# Varying a minibinder against an Undibacterium coiled-coil protein

The target was a coiled coil domain-containing protein from Undibacterium, and the sequence used may represent a single domain.

Target sequence: MMAKHDAKRDAKRDAYIASIKAQLDELNFGMTDMEERITASKEVMRSHYAKEMEKLHIQAQHLSEKLDEIKSASESSWESMITTTEQLRDAFVNSCHYFKAQLRDE

Starting minibinder, 82 residues: SKEEAEKALEALKEAEKETLEAAKNGASAEELHKKADELNEAQKKVLHLADTDPELIEKSDSYFSELDDVQLMIIDMIDAQQ

Backbone model:
Amino acid sequence: MMAKHDAKRDAKRDAYIASIKAQLDELNFGMTDMEERITASKEVMRSHYAKEMEKLHIQAQHLSEKLDEIKSASESSWESMITTTEQLRDAFVNSCHYFKAQLRDE
Amino acid sequence: SKEEAEKALEALKEAEKETLEAAKNGASAEELHKKADELNEAQKKVLHLADTDPELIEKSDSYFSELDDVQLMIIDMIDAQQ
Repeated sequence: MMAKHDAKRDAKRDAYIASIKAQLDELNFGMTDMEERITASKEVMRSHYAKEMEKLHIQAQHLSEKLDEIKSASESSWESMITTTEQLRDAFVNSCHYFKAQLRDE
Repeated sequence: SKEEAEKALEALKEAEKETLEAAKNGASAEELHKKADELNEAQKKVLHLADTDPELIEKSDSYFSELDDVQLMIIDMIDAQQ
């Protein structure tokens, strides 16, 4: 068994960032599908859907910025950011679910 | 059910109201975390019910737009205390 070091703690931070980044990437791919559905939707609805899509992009950007902050945080401070990062991720997931339900209702 | 949907929307309105009041009153990061969690859970319940009641999404449309702003604001406030 290897002795615990700062290197092991850095690996935990890196693994956490990678986990959230994978979820962000998955959600961003789903947004690509949403954009295709908007293009196929009725013209009168496209402006409304474009505004909702912009809000999703803003949430994705906030989550990405949060990951950058975790990456640059001190060893003693990065774990305190986990709760708000997951709250932001959960809000983004909810918003994506909402918009997918809205598009399905077409 | 219709009753469950109405309860879920009312709970969501109350959770938003409580979250905004906590922010206005200068609540601690711990209290803001709790309110943000309660708001997320209320949203999840409405979304779950919407899978079998599509009209619920229409009733909540403008409400979810407002909730995005509230969530971002609360998260920023929590971060500012840390």

The site lay along two helical stretches of the target, H48 to E69 and S80 to D105, where nonpolar and aromatic side chains mingled with polar and charged ones. The binder faced it with helices 2 and 3.

Every structure and binding effect here was computed, so each is a presumably reasonable guess and not a measurement. Each variant was made by changing the best binder so far, called the incumbent, and was compared with it.

## 1. Q71I

Binder Q71, on helix 3, rested against target A91. With Q71I installed, the binder was predicted to be far inferior. No reliable binding pose emerged. Isoleucine branches close to the backbone and may have fitted poorly where the flexible, polar glutamine lay.

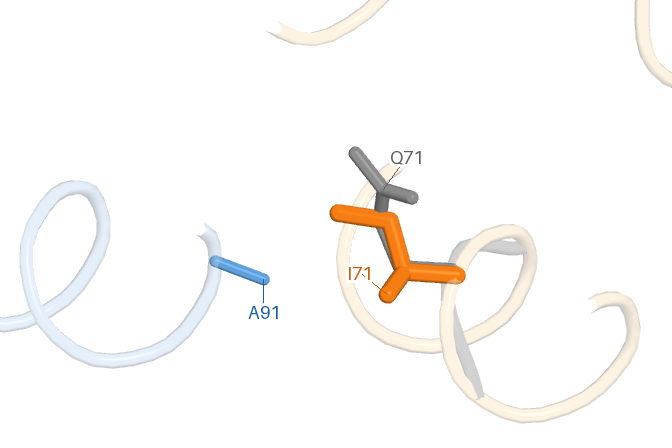
Q71I laid onto the earlier pose near target A91, with the old side chain gray, the new one orange and target residues blue. Dashes in these pictures mark polar contacts in a single prediction; the text goes by what most predictions agree on, which may be fewer bonds.

## 2. N40Y + F64K

Binder N40, on helix 2, grazed target Q87, D90, A91 and N94, while F64, on helix 3, lay against target Y98. The computed verdict on N40Y + F64K was strongly destabilizing for binding. The binder could not be placed with confidence. Crowding by tyrosine or replacing an aromatic contact with a charge could each have been responsible.

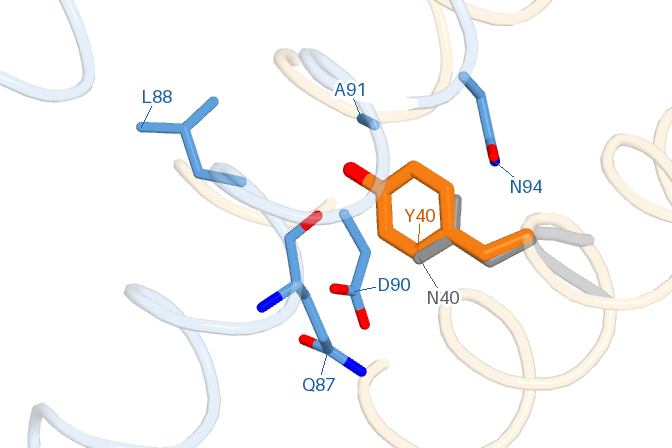
N40Y laid onto the earlier pose among target Q87, L88, D90, A91 and N94.

## 3. L47S + L72Q

Binder L47, on helix 2, touched target N94, H97 and Y98, and L72, on helix 3, touched target H62. L47S + L72Q rendered the binder far less potent in predicted binding. Its position became uncertain. Losing nonpolar surface was a plausible cause, though neither change was isolated.

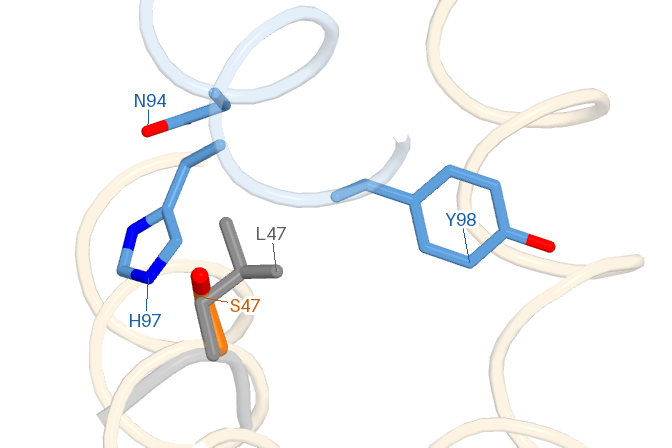
L47S laid onto the earlier pose beside target N94, H97 and Y98.

## 4. A36L

Binder A36, on helix 2, scarcely reached target Q87. Placed in the incumbent, A36L shifted predicted binding favorably by a large margin and was carried forward. Leucine packed against Q87, and hydrogen bonds appeared from binder Q43 to target N94 and from the binder's I57 backbone to target Y98. The longer side chain probably filled spare room and helped seat the helices.

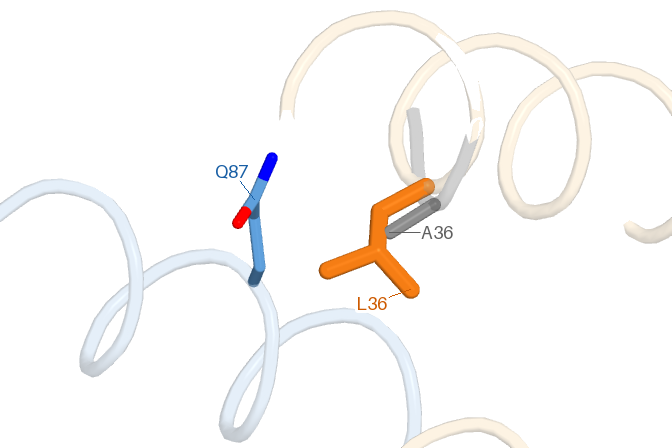
A36L beside target Q87.

## 5. I75Q

Binder I75, on helix 3, sat against target Q87 and L88. I75Q left the modelled hold on the target much looser than the incumbent's. No dependable pose remained. A polar amide was presumably a poor substitute for isoleucine beside the target's leucine.

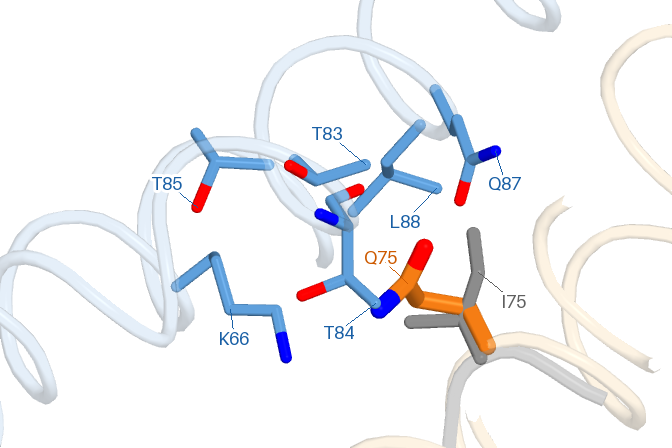
I75Q laid onto the earlier pose near target T84, Q87 and L88.

## 6. L47A

Binder L47 contacted target N94, H97 and Y98. With L47A, the binder ranked above the incumbent in predicted binding and replaced it.

Alanine still touched H97 and Y98. Binder H48 and D51 gained packing against target H97, and binder A50 against Y98, although Y98 lost its packing with binder I57 and a hydrogen bond with binder D61. A smaller side chain may have let helix 2 settle closer.

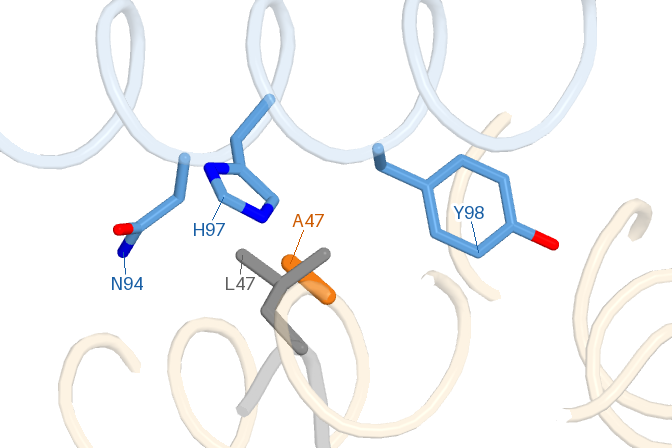
L47A facing target N94, H97 and Y98.

## 7. H33L + P54S

Binder H33, on helix 2, touched target T83 and hydrogen-bonded to Q87 through both side chain and backbone. Binder P54, on helix 3, met target D105. With H33L + P54S installed, the binder was expected to be much inferior. The pose moved, putting L33 against target M45 and S54 faintly against target T84 and Q87. Losing either histidine's bonding or proline's rigidity might have unseated it.

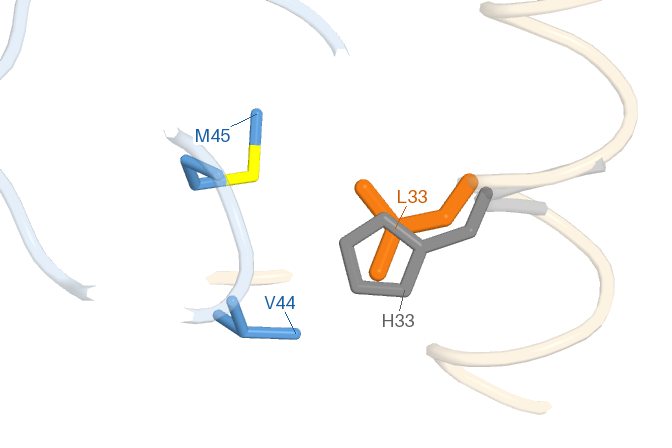
H33L near target V44 and M45, with the old binder laid onto the new pose.

## 8. K44E

Binder K44, on helix 2, leaned on target N94. For K44E, the prediction was a severe destabilization of binding. The binder shifted, and E44 found no steady partner. Binder Q43 lost its hydrogen bond to target N94, and binder I75 and D79 lost their packing and hydrogen bond, respectively, with target T84. This incumbent apparently could not absorb the charge reversal, though the contacts did not show why.

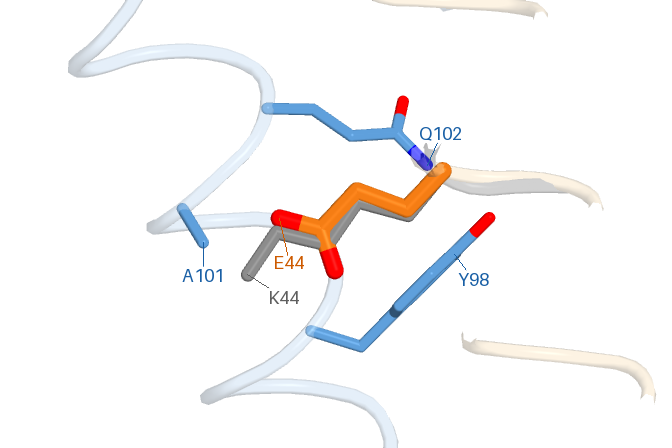
K44E near target Y98, A101 and Q102, with the old binder laid onto the new pose.

## 9. D61G

Binder D61, on helix 3, hydrogen-bonded to target H48 and Q102, and through its backbone to Y98, while lying near the like-charged target E52. D61G made the binder neither more nor less potent in predicted binding, and was not kept. Glycine retained only the backbone bond. Binder F64 gained contact with target N94, while binder S60 lost its bond to Y98. Relief from repulsion may have offset the lost bonds.

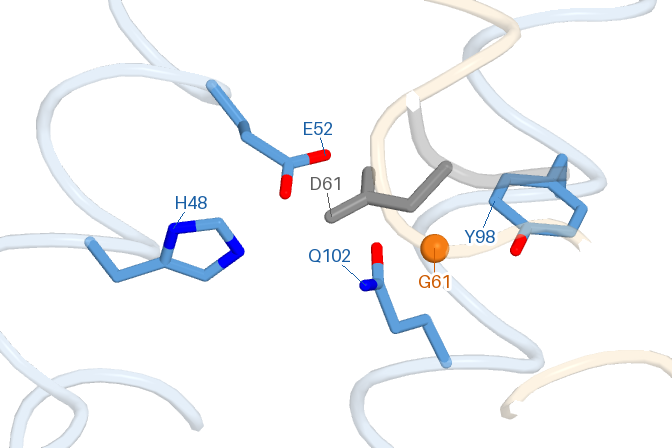
D61G among target H48, E52, Y98 and Q102.

## 10. H33K

Binder H33 lay against target T83 and bonded to Q87. Introduced into the incumbent, H33K left computed binding about where it was, so histidine stayed. Lysine preserved the T83 packing and the backbone bond, suggesting that the side-chain bond to Q87 was dispensable.

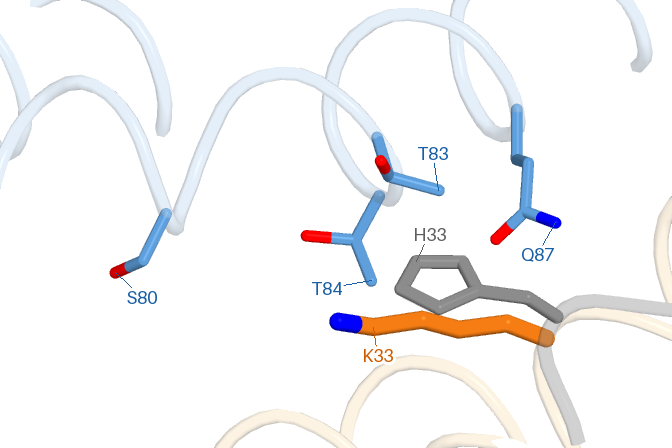
H33K near target S80, T83, T84 and Q87.

## 11. H48D + D68P

The binder's own H48, on helix 2, touched target H97, and its D68, on helix 3, touched target Q59. H48D + D68P tightened the predicted hold, and both changes joined the incumbent.

D48 hydrogen-bonded to H97, while P68 kept the Q59 contact. Binder Q43 gained a bond to the target's A91 backbone, and binder I75 and D79 lost packing against target T84. Aspartate may have partnered histidine better, or proline, which often bends helices, may have adjusted the fit. Neither could be credited alone.

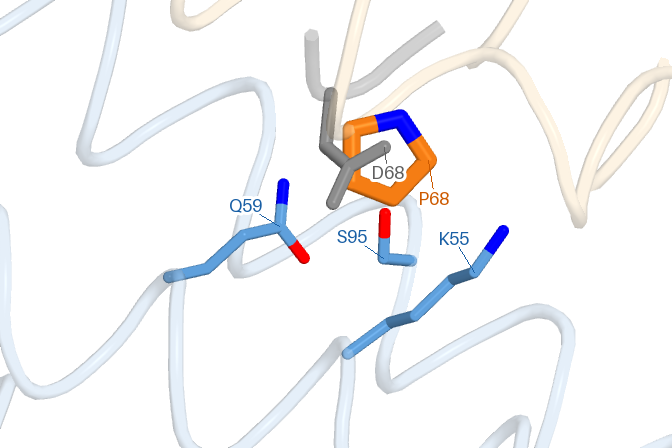
D68P near target K55, Q59 and S95.

## 12. K44E

In the updated incumbent, binder K44 still rested on target N94. With K44E, predicted binding ranked alongside the incumbent's, and lysine was retained. Glutamate only brushed N94, and binder Q43 lost its bond to the target's A91 backbone. The contrast with variant 8 suggested that H48D + D68P had made the interface more tolerant: a change's effect can depend on its background.

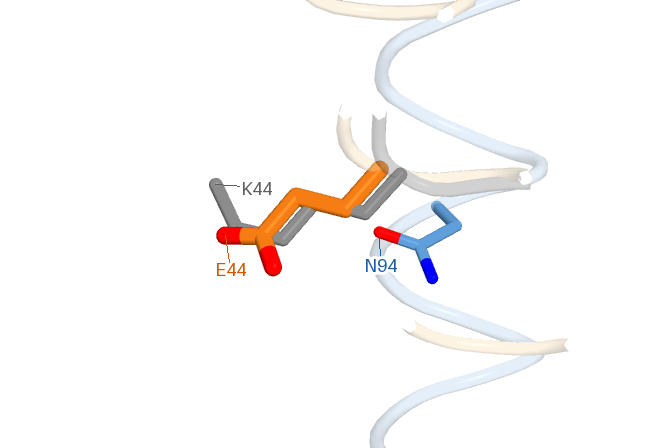
K44E beside target N94.

## 13. Q43L + F64V

Binder Q43, on helix 2, packed against target N94 and hydrogen-bonded to N94, S95 and the A91 backbone. Binder F64 touched target Y98. With Q43L + F64V installed, the binder was predicted to be roughly equivalent, and the incumbent stood.

L43 still touched N94, and V64 touched Y98. Binder N40 gained contact with target D90 and a bond to the A91 backbone, and binder V46 reached Y98, while binder S65 lost its bond to target E52. Neighbors seemingly compensated for the missing glutamine bonds.

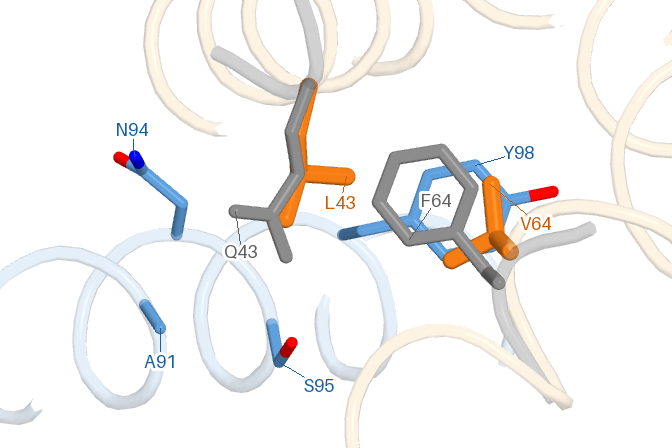
Q43L + F64V facing target A91, N94, S95 and Y98.

## 14. A50M + L72M

Binder A50, on helix 2, met target Y98, and binder L72 met target H62 and L88. The computed verdict on A50M + L72M was destabilizing for binding. Both methionines kept those partners. However, Y98 lost its packing with binder A47 and traded a hydrogen bond with binder S60 for one with D61, while binder Q43 lost its bond to target A91. Extra bulk near Y98 may have disturbed the fit, though L72M could also have contributed.

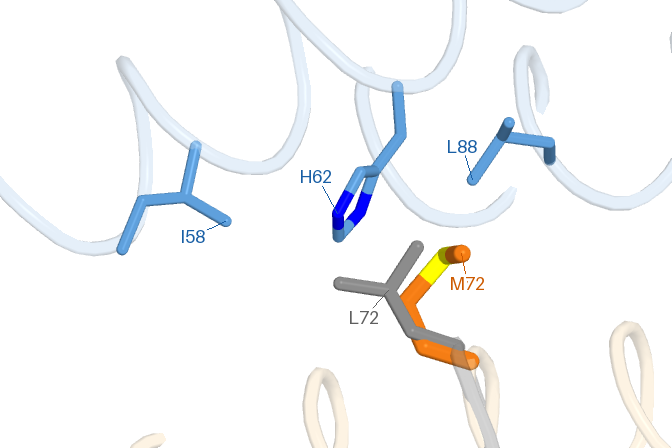
L72M near target I58, H62 and L88.

## 15. H33L

Binder H33 still contacted target T83 and bonded to Q87. H33L left the binder about as potent in predicted binding and was not adopted. Leucine kept the T83 contact without the bonds, while binder N40 gained a bond to Q87. This cast suspicion on P54S in variant 7, although the incumbent had since changed.

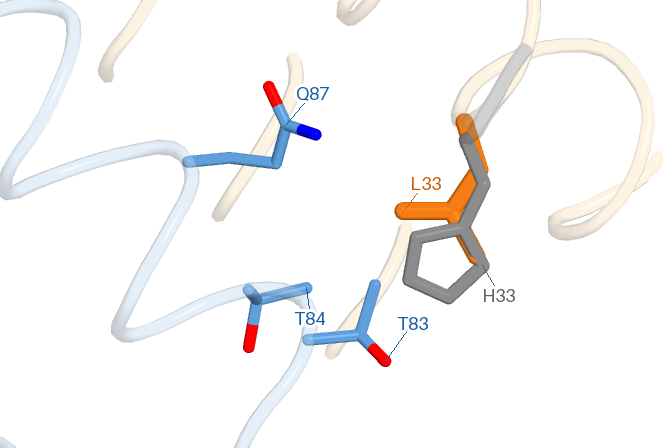
H33L beside target T83, T84 and Q87.

## 16. D48E

Binder D48 hydrogen-bonded to target H97. Placed in the incumbent, D48E left modelled binding essentially unmoved, so aspartate remained. The longer glutamate made only glancing contact with H97, suggesting that this hydrogen bond was not essential.

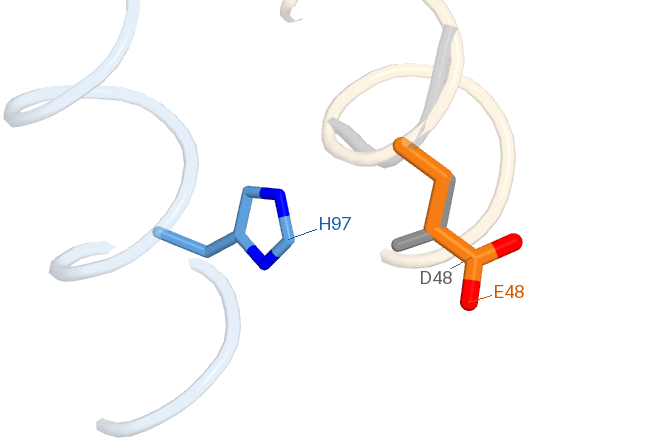
D48E beside target H97.

## 17. Q71I

Binder Q71 still lay against target A91. Q71I left the predicted grip far looser than the incumbent's. As in variant 1, no trustworthy pose emerged. The intervening gains had not rescued this change, which pointed to a local requirement for glutamine's shape or polarity.

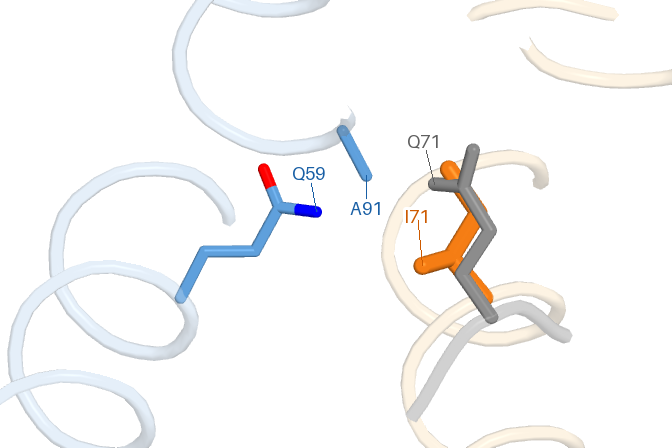
Q71I near target Q59 and A91.

## 18. Q43T + F64W

Binder Q43 bonded to target A91, N94 and S95, and binder F64 rested on target Y98. With Q43T + F64W, the binder ranked below the incumbent in predicted binding.

Threonine bonded only to N94, while tryptophan spread across N94, S95 and Y98. Target Y98 lost contacts with binder A50 and S60 and gained others with I57 and D61. Since variant 13 had tolerated losing glutamine's bonds, crowding by tryptophan was plausible, but threonine's part remained unresolved.

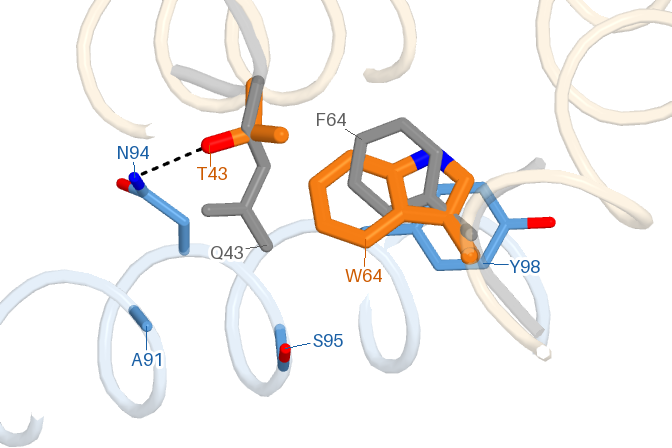
Q43T + F64W facing target A91, N94, S95 and Y98.

## 19. H33T + Q71V

Binder H33 engaged target T83 and Q87, and binder Q71 touched target A91. With H33T + Q71V installed, the binder was predicted to be far poorer. Its placement could not be resolved. Position 33 had accepted lysine and leucine, whereas valine shares isoleucine's branching and lack of polarity, so Q71V was the likelier cause, though it was not tested alone.

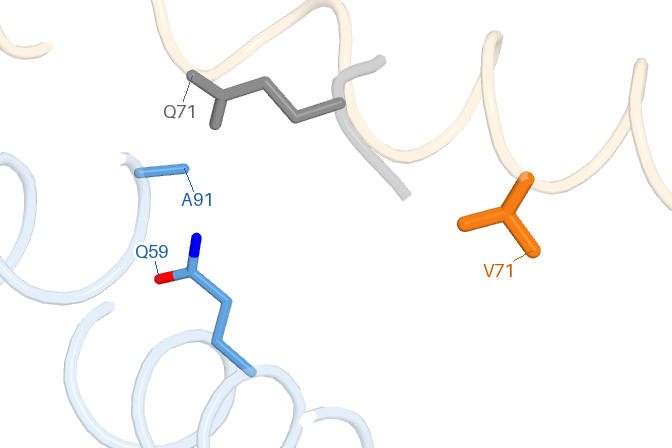
Q71V laid onto the earlier pose near target Q59 and A91.

## What this target wants from a binder

The best design carried A36L + L47A + H48D + D68P. It had a confidently modelled interface and was predicted to bind far better than the start.

Final sequence: SKEEAEKALEALKEAEKETLEAAKNGASAEELHKKLDELNEAQKKVADLADTDPELIEKSDSYFSELPDVQLMIIDMIDAQQ

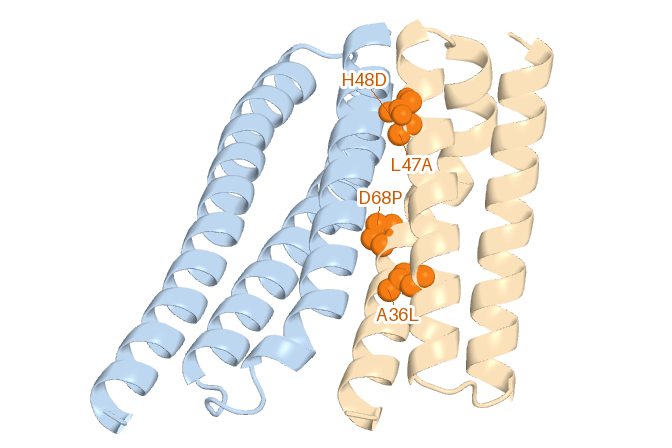
The final complex, with the target pale blue, the binder pale orange and side chains differing from the start as orange spheres.

On binder helix 2, the predictions favored matching size to the available room: leucine at 36 against target Q87, but alanine at 47 beside target Y98. Aspartate at binder position 48, near target H97, was favored together with proline at 68, and glutamate served about equally at 48.

On helix 3, they favored keeping glutamine at 71 against target A91 and nonpolar isoleucine at 75 against target L88. Paired changes gave weaker support for keeping binder N40, A50, P54 and L72, and a nonpolar residue no larger than phenylalanine at 64. Side-chain hydrogen bonds from binder positions 33, 43, 48 and 61 appeared replaceable.

The predictions argued against nonpolar side chains branched near the backbone at binder position 71, a polar amide at 75 and, less certainly, added bulk around target Y98. Lysine was the safer choice at binder position 44, where glutamate was tolerated in only one background.